# Nanobody substitutions against ribosomal protein L7/L12

The target is bacterial 50S ribosomal protein L7/L12, possibly a single domain of it. The site is a mostly helical surface that mixes nonpolar and polar side chains. All structures and binding outcomes here are computed, not measured.

Target sequence: MLAICIDTIGDKSMTYKLLRNYSSLSLSLIQSRIKNHDTVMEVDILDLDELKKVRALIHDLSSIGTMVTMNDSTGVITLEILNNIITTYEEIAAEREELDALMFDEEE

Starting nanobody: QLQLVESGGGLVQAGGSMRLSCAASGSIRFYSMGWHRQAPGKQRELVAAIFTVGPLYDDSVKGRFTISRDNTKNTVYLQMNSLKVEDTAVYYCARLPLSGEGETYWGQGTQVTVSS

Numbering is sequential along each chain, with no antibody scheme. At the start, the binder's CDR2 loop supplies most of the interface through Phe51, Thr52, Val53 and Leu56. Framework Leu46 rests on target Met14, and CDR3 Gly100 shares a backbone hydrogen bond with target Ser62.

## Mutant 1

The binder takes lysine in place of Phe51, which lies against target Met14, Leu18, Asp60 and Ile64. Binding is expected to fall sharply relative to the start. No reliable pose emerges, plausibly because a charged chain cannot replace a ring on this largely nonpolar patch.

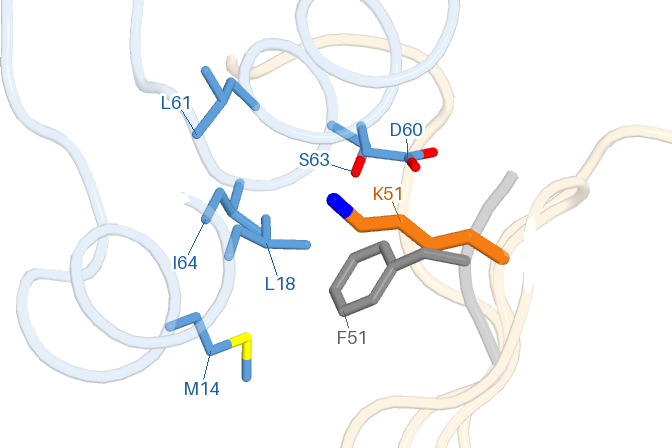
Lysine (orange) in place of Phe51 (gray), overlaid on the earlier pose, with target Met14, Leu18, Asp60 and Ile64 in blue. Here and below, any dashes link polar atoms that lie close in one sampled model; the text counts only contacts that most of the models share.

## Mutant 2

Glutamine goes in place of Ser32 in CDR1, and histidine in place of Leu96 in CDR3. The serine grazes target Asp60, and the leucine grazes target Ser63 and Ile64. The prediction flags this pair as much looser than the start. Its placement is uncertain, and the two effects cannot be separated.

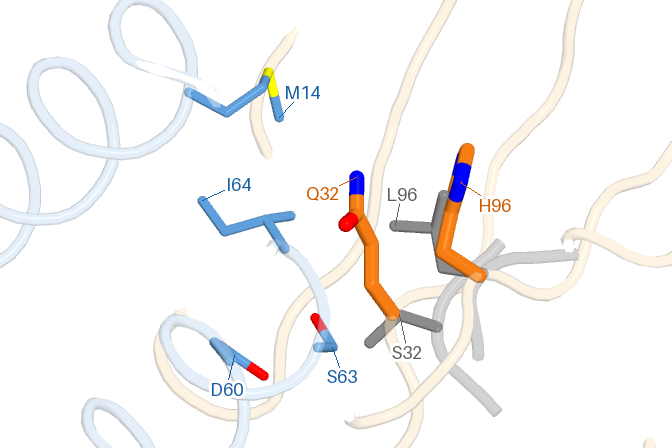
Glutamine in place of Ser32 and histidine in place of Leu96, with target Asp60, Ser63 and Ile64.

## Mutant 3

CDR2 takes arginine in place of Val53 and tyrosine in place of Pro55. The valine contacts target Ala56 and Leu57 while its backbone bonds to target Asp60; the proline skims target Asn21. Predicted binding is greatly diminished. The model settles on no pose, perhaps because the larger side chains crowd the interface.

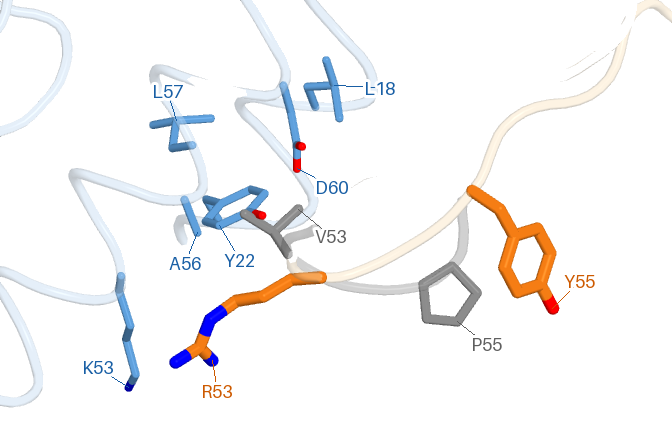
Arginine in place of Val53 and tyrosine in place of Pro55, with target Tyr22, Ala56, Leu57 and Asp60.

## Mutant 4

Histidine in place of Val53 changes only the residue against target Ala56, Leu57 and Asp60. In short, the prediction is worse binding. There is no dependable pose, but a small aliphatic group may fit here better than a polar ring.

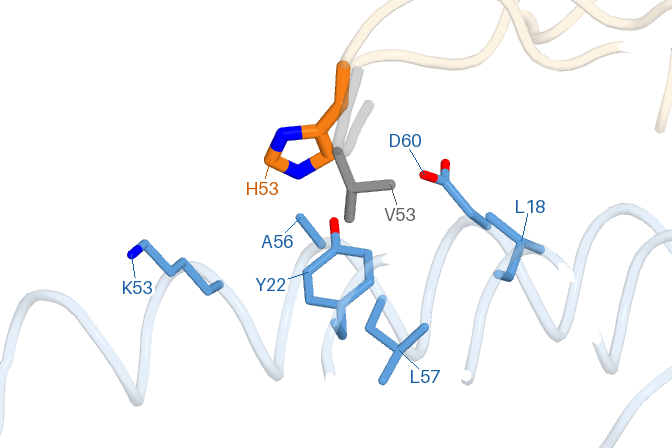
Histidine in place of Val53, with target Tyr22, Ala56, Leu57 and Asp60.

## Mutant 5

CDR3 takes valine in place of Pro97, which only brushes target Ser63. Binding is expected to drop far below that of the start. The pose is unresolved, and so faint a contact does not explain the loss; proline may help shape the loop.

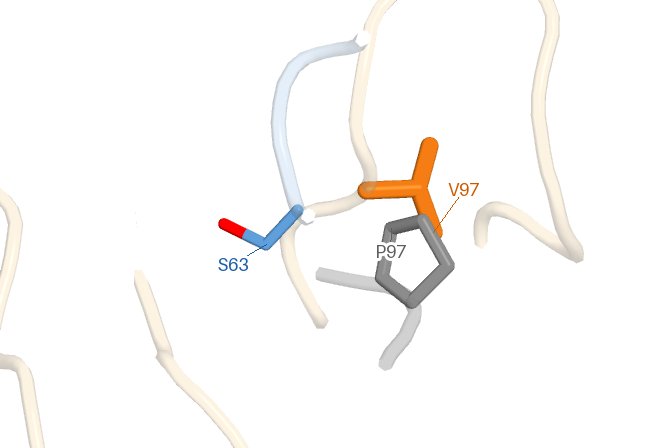
Valine in place of Pro97, overlaid on the earlier pose beside target Ser63.

## Mutant 6

Arginine in place of Phe51 removes the ring from target Met14, Leu18, Asp60 and Ile64. The model flags it as far looser, with no trustworthy pose. Any attraction to target Asp60 apparently fails to repay the lost nonpolar packing.

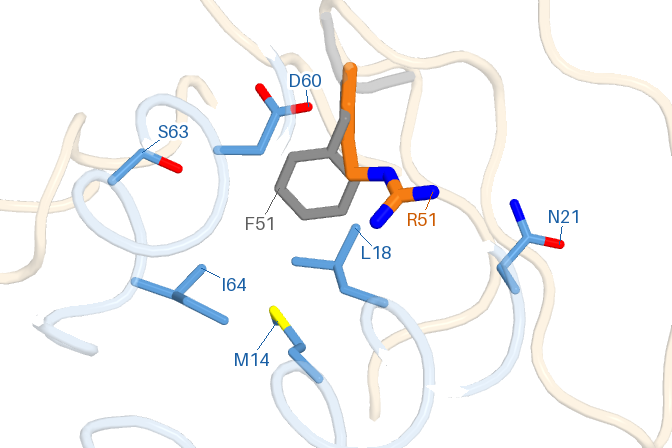
Arginine in place of Phe51, overlaid on the earlier pose among target Met14, Leu18, Asp60 and Ile64.

## Mutant 7

CDR3 takes glycine in place of Ser99, which lightly meets target Ser62 and Ser63. Computed binding is diminished, so the start remains the best design so far. No clear pose is found; glycine may leave the loop too flexible.

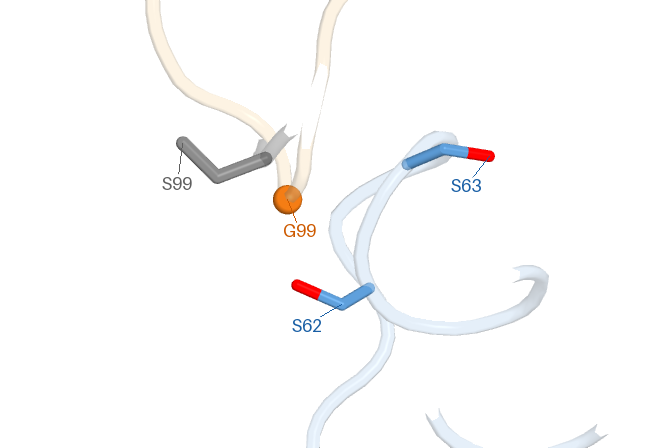
Glycine in place of Ser99, overlaid on the earlier pose beside target Ser62 and Ser63.

## Mutant 8

The substitution is asparagine in place of Ser32, which scarcely reaches target Asp60. The short version is much better predicted binding, and this becomes the best design so far.

Asn32 hydrogen-bonds to target Asp60 and Ser63 and nestles against the latter, although binder Val53 loses its packing with target Ala56 and Leu57. The amide seems to have the length and geometry to join two polar partners that serine cannot span.

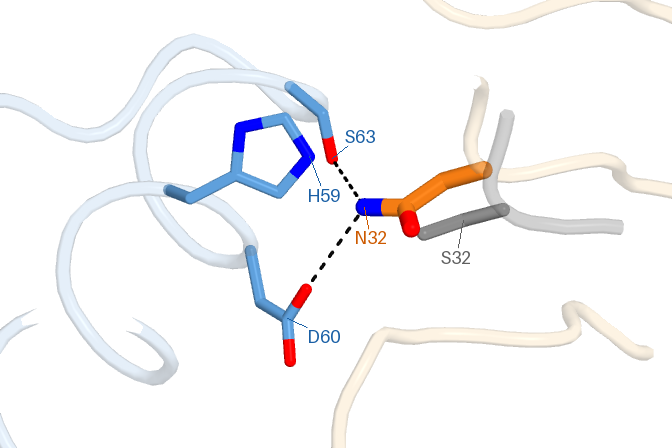
Asparagine in place of Ser32, with target His59, Asp60 and Ser63.

## Mutant 9

The Asn32 design takes histidine in place of Leu96 and proline in place of Ser99. Here the leucine rests on target Ser63, and the serine grazes target Ser62. Binding is expected to increase, and both substitutions carry forward.

His96 stays against target Ser63, while Pro99 fits against target His59, Ser62 and Leu79. Binder Thr52 gains a hydrogen bond to target His59, and binder Val53 meets target Asn21. Backbone bonds from binder Leu98 to target His59 and binder Gly100 to target Ser62 disappear. The new contacts may outweigh these losses, but neither substitution can be credited alone.

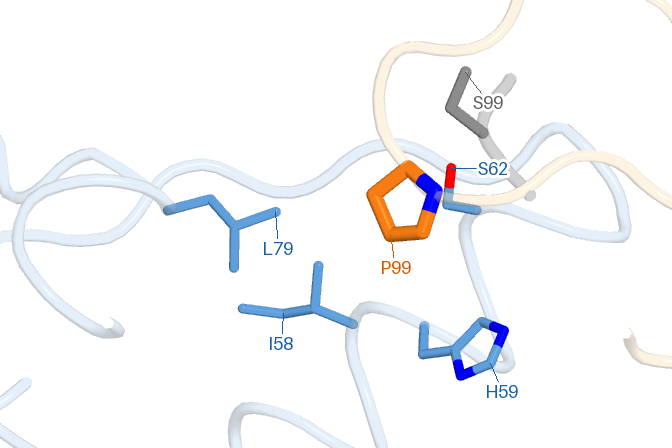
Proline in place of Ser99, with target Ile58, His59, Ser62 and Leu79.

## Mutant 10

CDR2 takes arginine in place of Thr52 and glycine in place of Asp58. The threonine touches target Ala56 and hydrogen-bonds to target His59 and Asp60; the aspartate skims target Ser13 and Met14. The prediction flags much looser binding than the best design so far.

The pose shifts, leaving Arg52 faintly touching target Thr88 and Ile92. Binder Asn32 loses its packing with target Ser63, as does binder Val53 with target Asn21 and Tyr22. Arginine may be too long for the threonine's niche, though glycine could contribute.

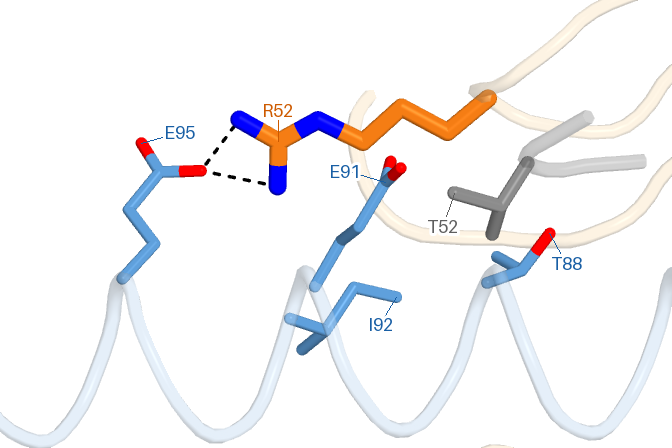
Arginine in place of Thr52, with the old binder overlaid on the new pose near target Thr88 and Ile92.

## Mutant 11

The binder takes tyrosine in place of Asn32, which bonds to target Asp60 and Ser63, and glycine in place of Pro97, which brushes target Ser63. Modelled binding is severely diminished, with no reliable pose. Lost amide bonds, a slacker CDR3 or both could be responsible.

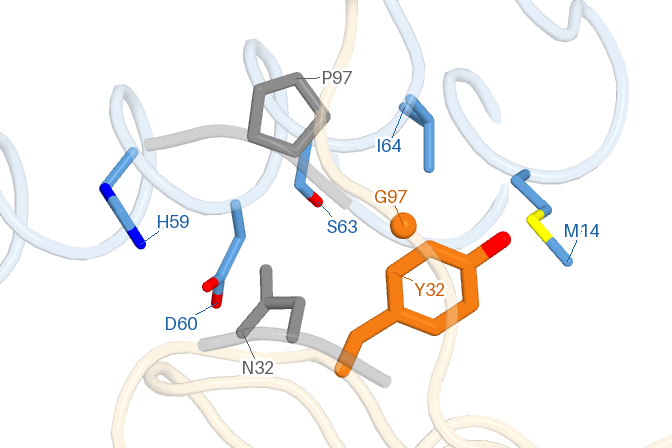
Tyrosine in place of Asn32 and glycine in place of Pro97, with target His59, Asp60 and Ser63.

## Mutant 12

Asparagine goes in place of Thr52, which engages target Ala56, His59 and Asp60, and threonine in place of Pro99, which covers target His59, Ser62 and Leu79. In brief, far worse binding is predicted.

Asn52 holds only target Asp60, and Thr99 just skims target Ser62 and Ser63. Binder Val53 regains target Leu57, apparently too little to offset the thinner contacts at both positions.

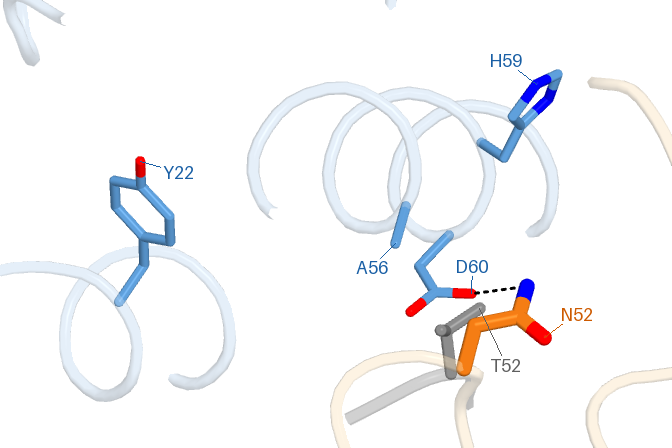
Asparagine in place of Thr52, with target Tyr22, Ala56, His59 and Asp60.

## Mutant 13

Histidine in place of Phe30 in CDR1 accompanies glycine in place of Pro99. The phenylalanine grazes target His59; the proline sits against target His59, Ser62 and Leu79. Binding is expected to decrease.

His30 remains peripheral, Gly99 only brushes target His59 and Ser62, and binder Thr52 loses its bond to target His59. Lost proline packing is a plausible cause, though not isolated here.

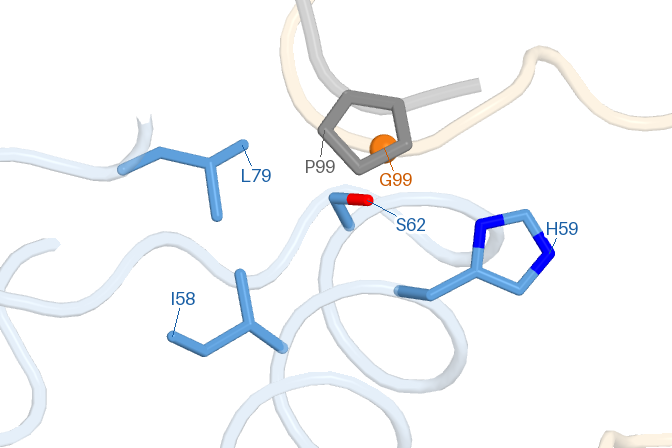
Glycine in place of Pro99, with target Ile58, His59, Ser62 and Leu79.

## Mutant 14

Lysines go in place of Phe51 and Val53. The ring contacts target Met14, Leu18, Asp60 and Ile64; the valine meets target Asn21 and Tyr22 and bonds through its backbone to target Asp60. The model flags far looser binding and finds no convincing pose. As before, charge seems poorly suited to these positions.

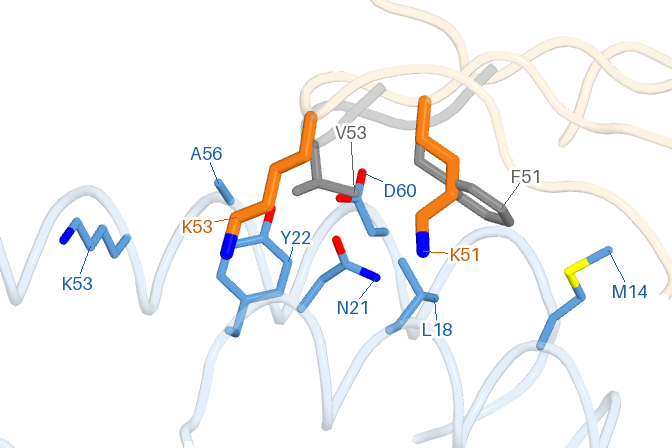
Lysines in place of Phe51 and Val53, overlaid on the earlier pose with target Met14, Leu18, Tyr22 and Asp60.

## Mutant 15

CDR3 takes threonine in place of Leu98, which leans on target His59. Predicted binding is enhanced, and Thr98 joins Asn32, His96 and Pro99 in the best design so far.

Thr98 keeps that contact, while binder His96 gains a hydrogen bond to the backbone of target Ser63. The benefit may be indirect, with the smaller, beta-branched residue adjusting how the loop sits.

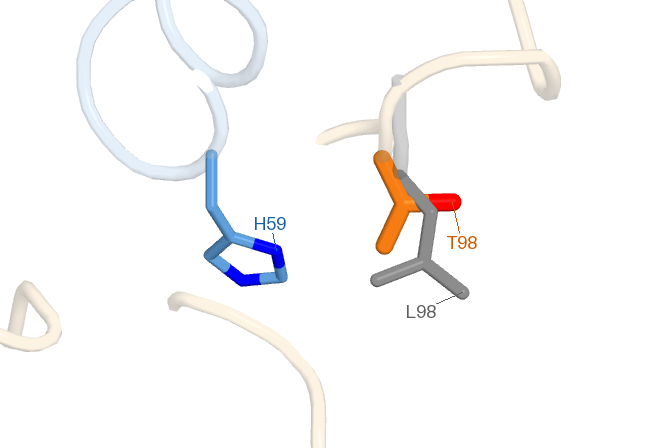
Threonine in place of Leu98, beside target His59.

## Mutant 16

Aspartate goes in place of Phe30, at the fringe of target His59. The short version is no predicted change, and the substitution is not kept. Asp30 makes equally little contact, which may explain why charge is tolerated here.

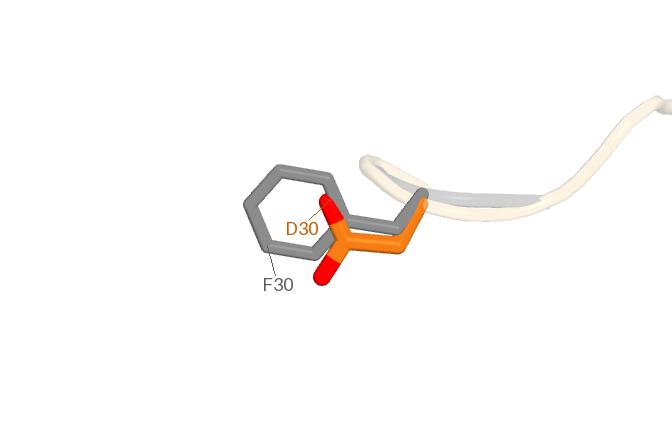
Aspartate in place of Phe30, with no target residue near enough to draw.

## Mutant 17

The Thr98 design takes lysine in place of Phe51, still seated against target Met14, Leu18, Asp60 and Ile64. Binding is expected to decrease steeply, and the pose is undetermined. The contacts gained elsewhere apparently cannot make up for the ring.

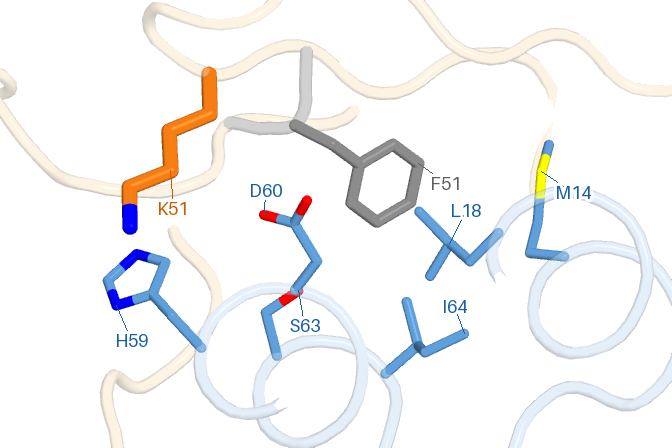
Lysine in place of Phe51, overlaid on the earlier pose with target Met14, Leu18, Asp60 and Ile64.

## Mutant 18

Glycine in place of Pro99 now comes alone, at the contact with target His59, Ser62 and Leu79. The prediction flags it as much looser. Gly99 forms a backbone hydrogen bond to target Ser62 but loses the packing, suggesting that proline's ring and rigidity are worth more than that bond.

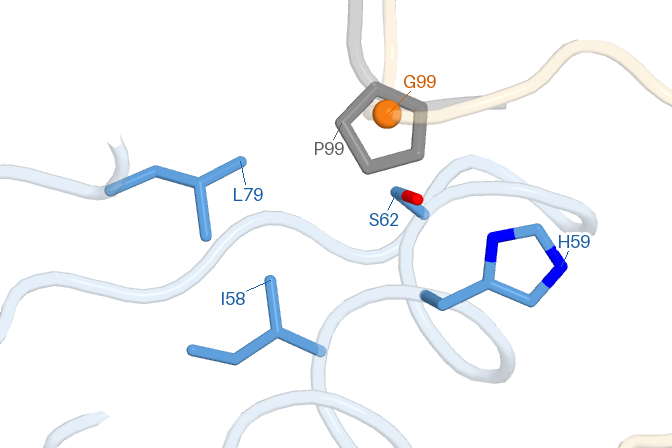
Glycine in place of Pro99, beside target His59, Ser62 and Leu79.

## Mutant 19

Tyrosine in place of Phe51 adds a hydroxyl to the ring against target Met14, Leu18, Asp60 and Ile64. Computed binding is greatly diminished, with no dependable pose. Aromatic character alone seems insufficient: the hydroxyl may lack room or be costly to bury.

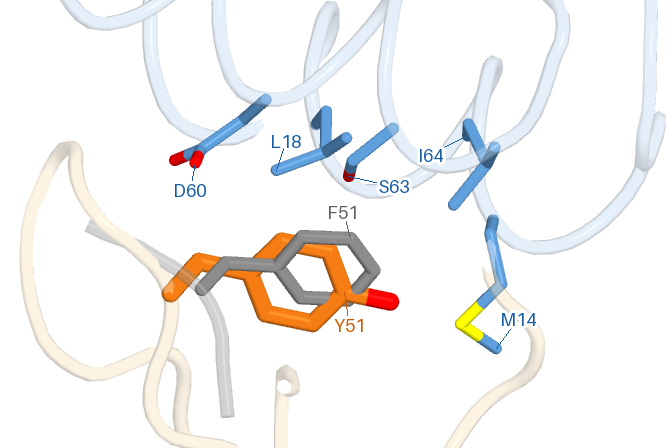
Tyrosine in place of Phe51, with target Met14, Leu18, Asp60 and Ile64.

## The best design overall

Mutant 15 is the best design, predicted to bind far better than the start and modelled with a confident interface. It carries asparagine in place of Ser32, histidine in place of Leu96, threonine in place of Leu98 and proline in place of Ser99.

Final nanobody: QLQLVESGGGLVQAGGSMRLSCAASGSIRFYNMGWHRQAPGKQRELVAAIFTVGPLYDDSVKGRFTISRDNTKNTVYLQMNSLKVEDTAVYYCARHPTPGEGETYWGQGTQVTVSS

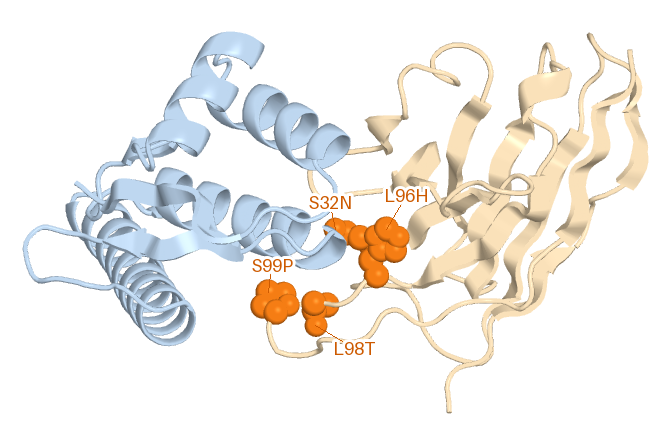
The final complex, with the target pale blue, the binder pale orange and side chains that differ from the start as orange spheres.

## What this target wants

The predictions favor a nonpolar anchor beside compact hydrogen-bonding groups. Binder Phe51 covers target Met14, Leu18 and Ile64, flanked by binder Leu46 and Leu56 and a salt bridge from binder Asp59 to target Lys17. Target Asp60 is the polar hub, engaged by the binder's short Asn32 amide, small Thr52 and Val53 backbone.

In CDR3, they favor prolines at 97 and 99, probably for loop shape as well as packing, with binder His96 against target Ser63 and binder Thr98 against target His59.

On the binder, they disfavor positive charge or an added hydroxyl at 51, bulky polar residues at 53, valine at 97 and glycine at 99. Larger residues than asparagine at 32 and replacements for Thr52 also fare poorly, though only paired substitutions test them.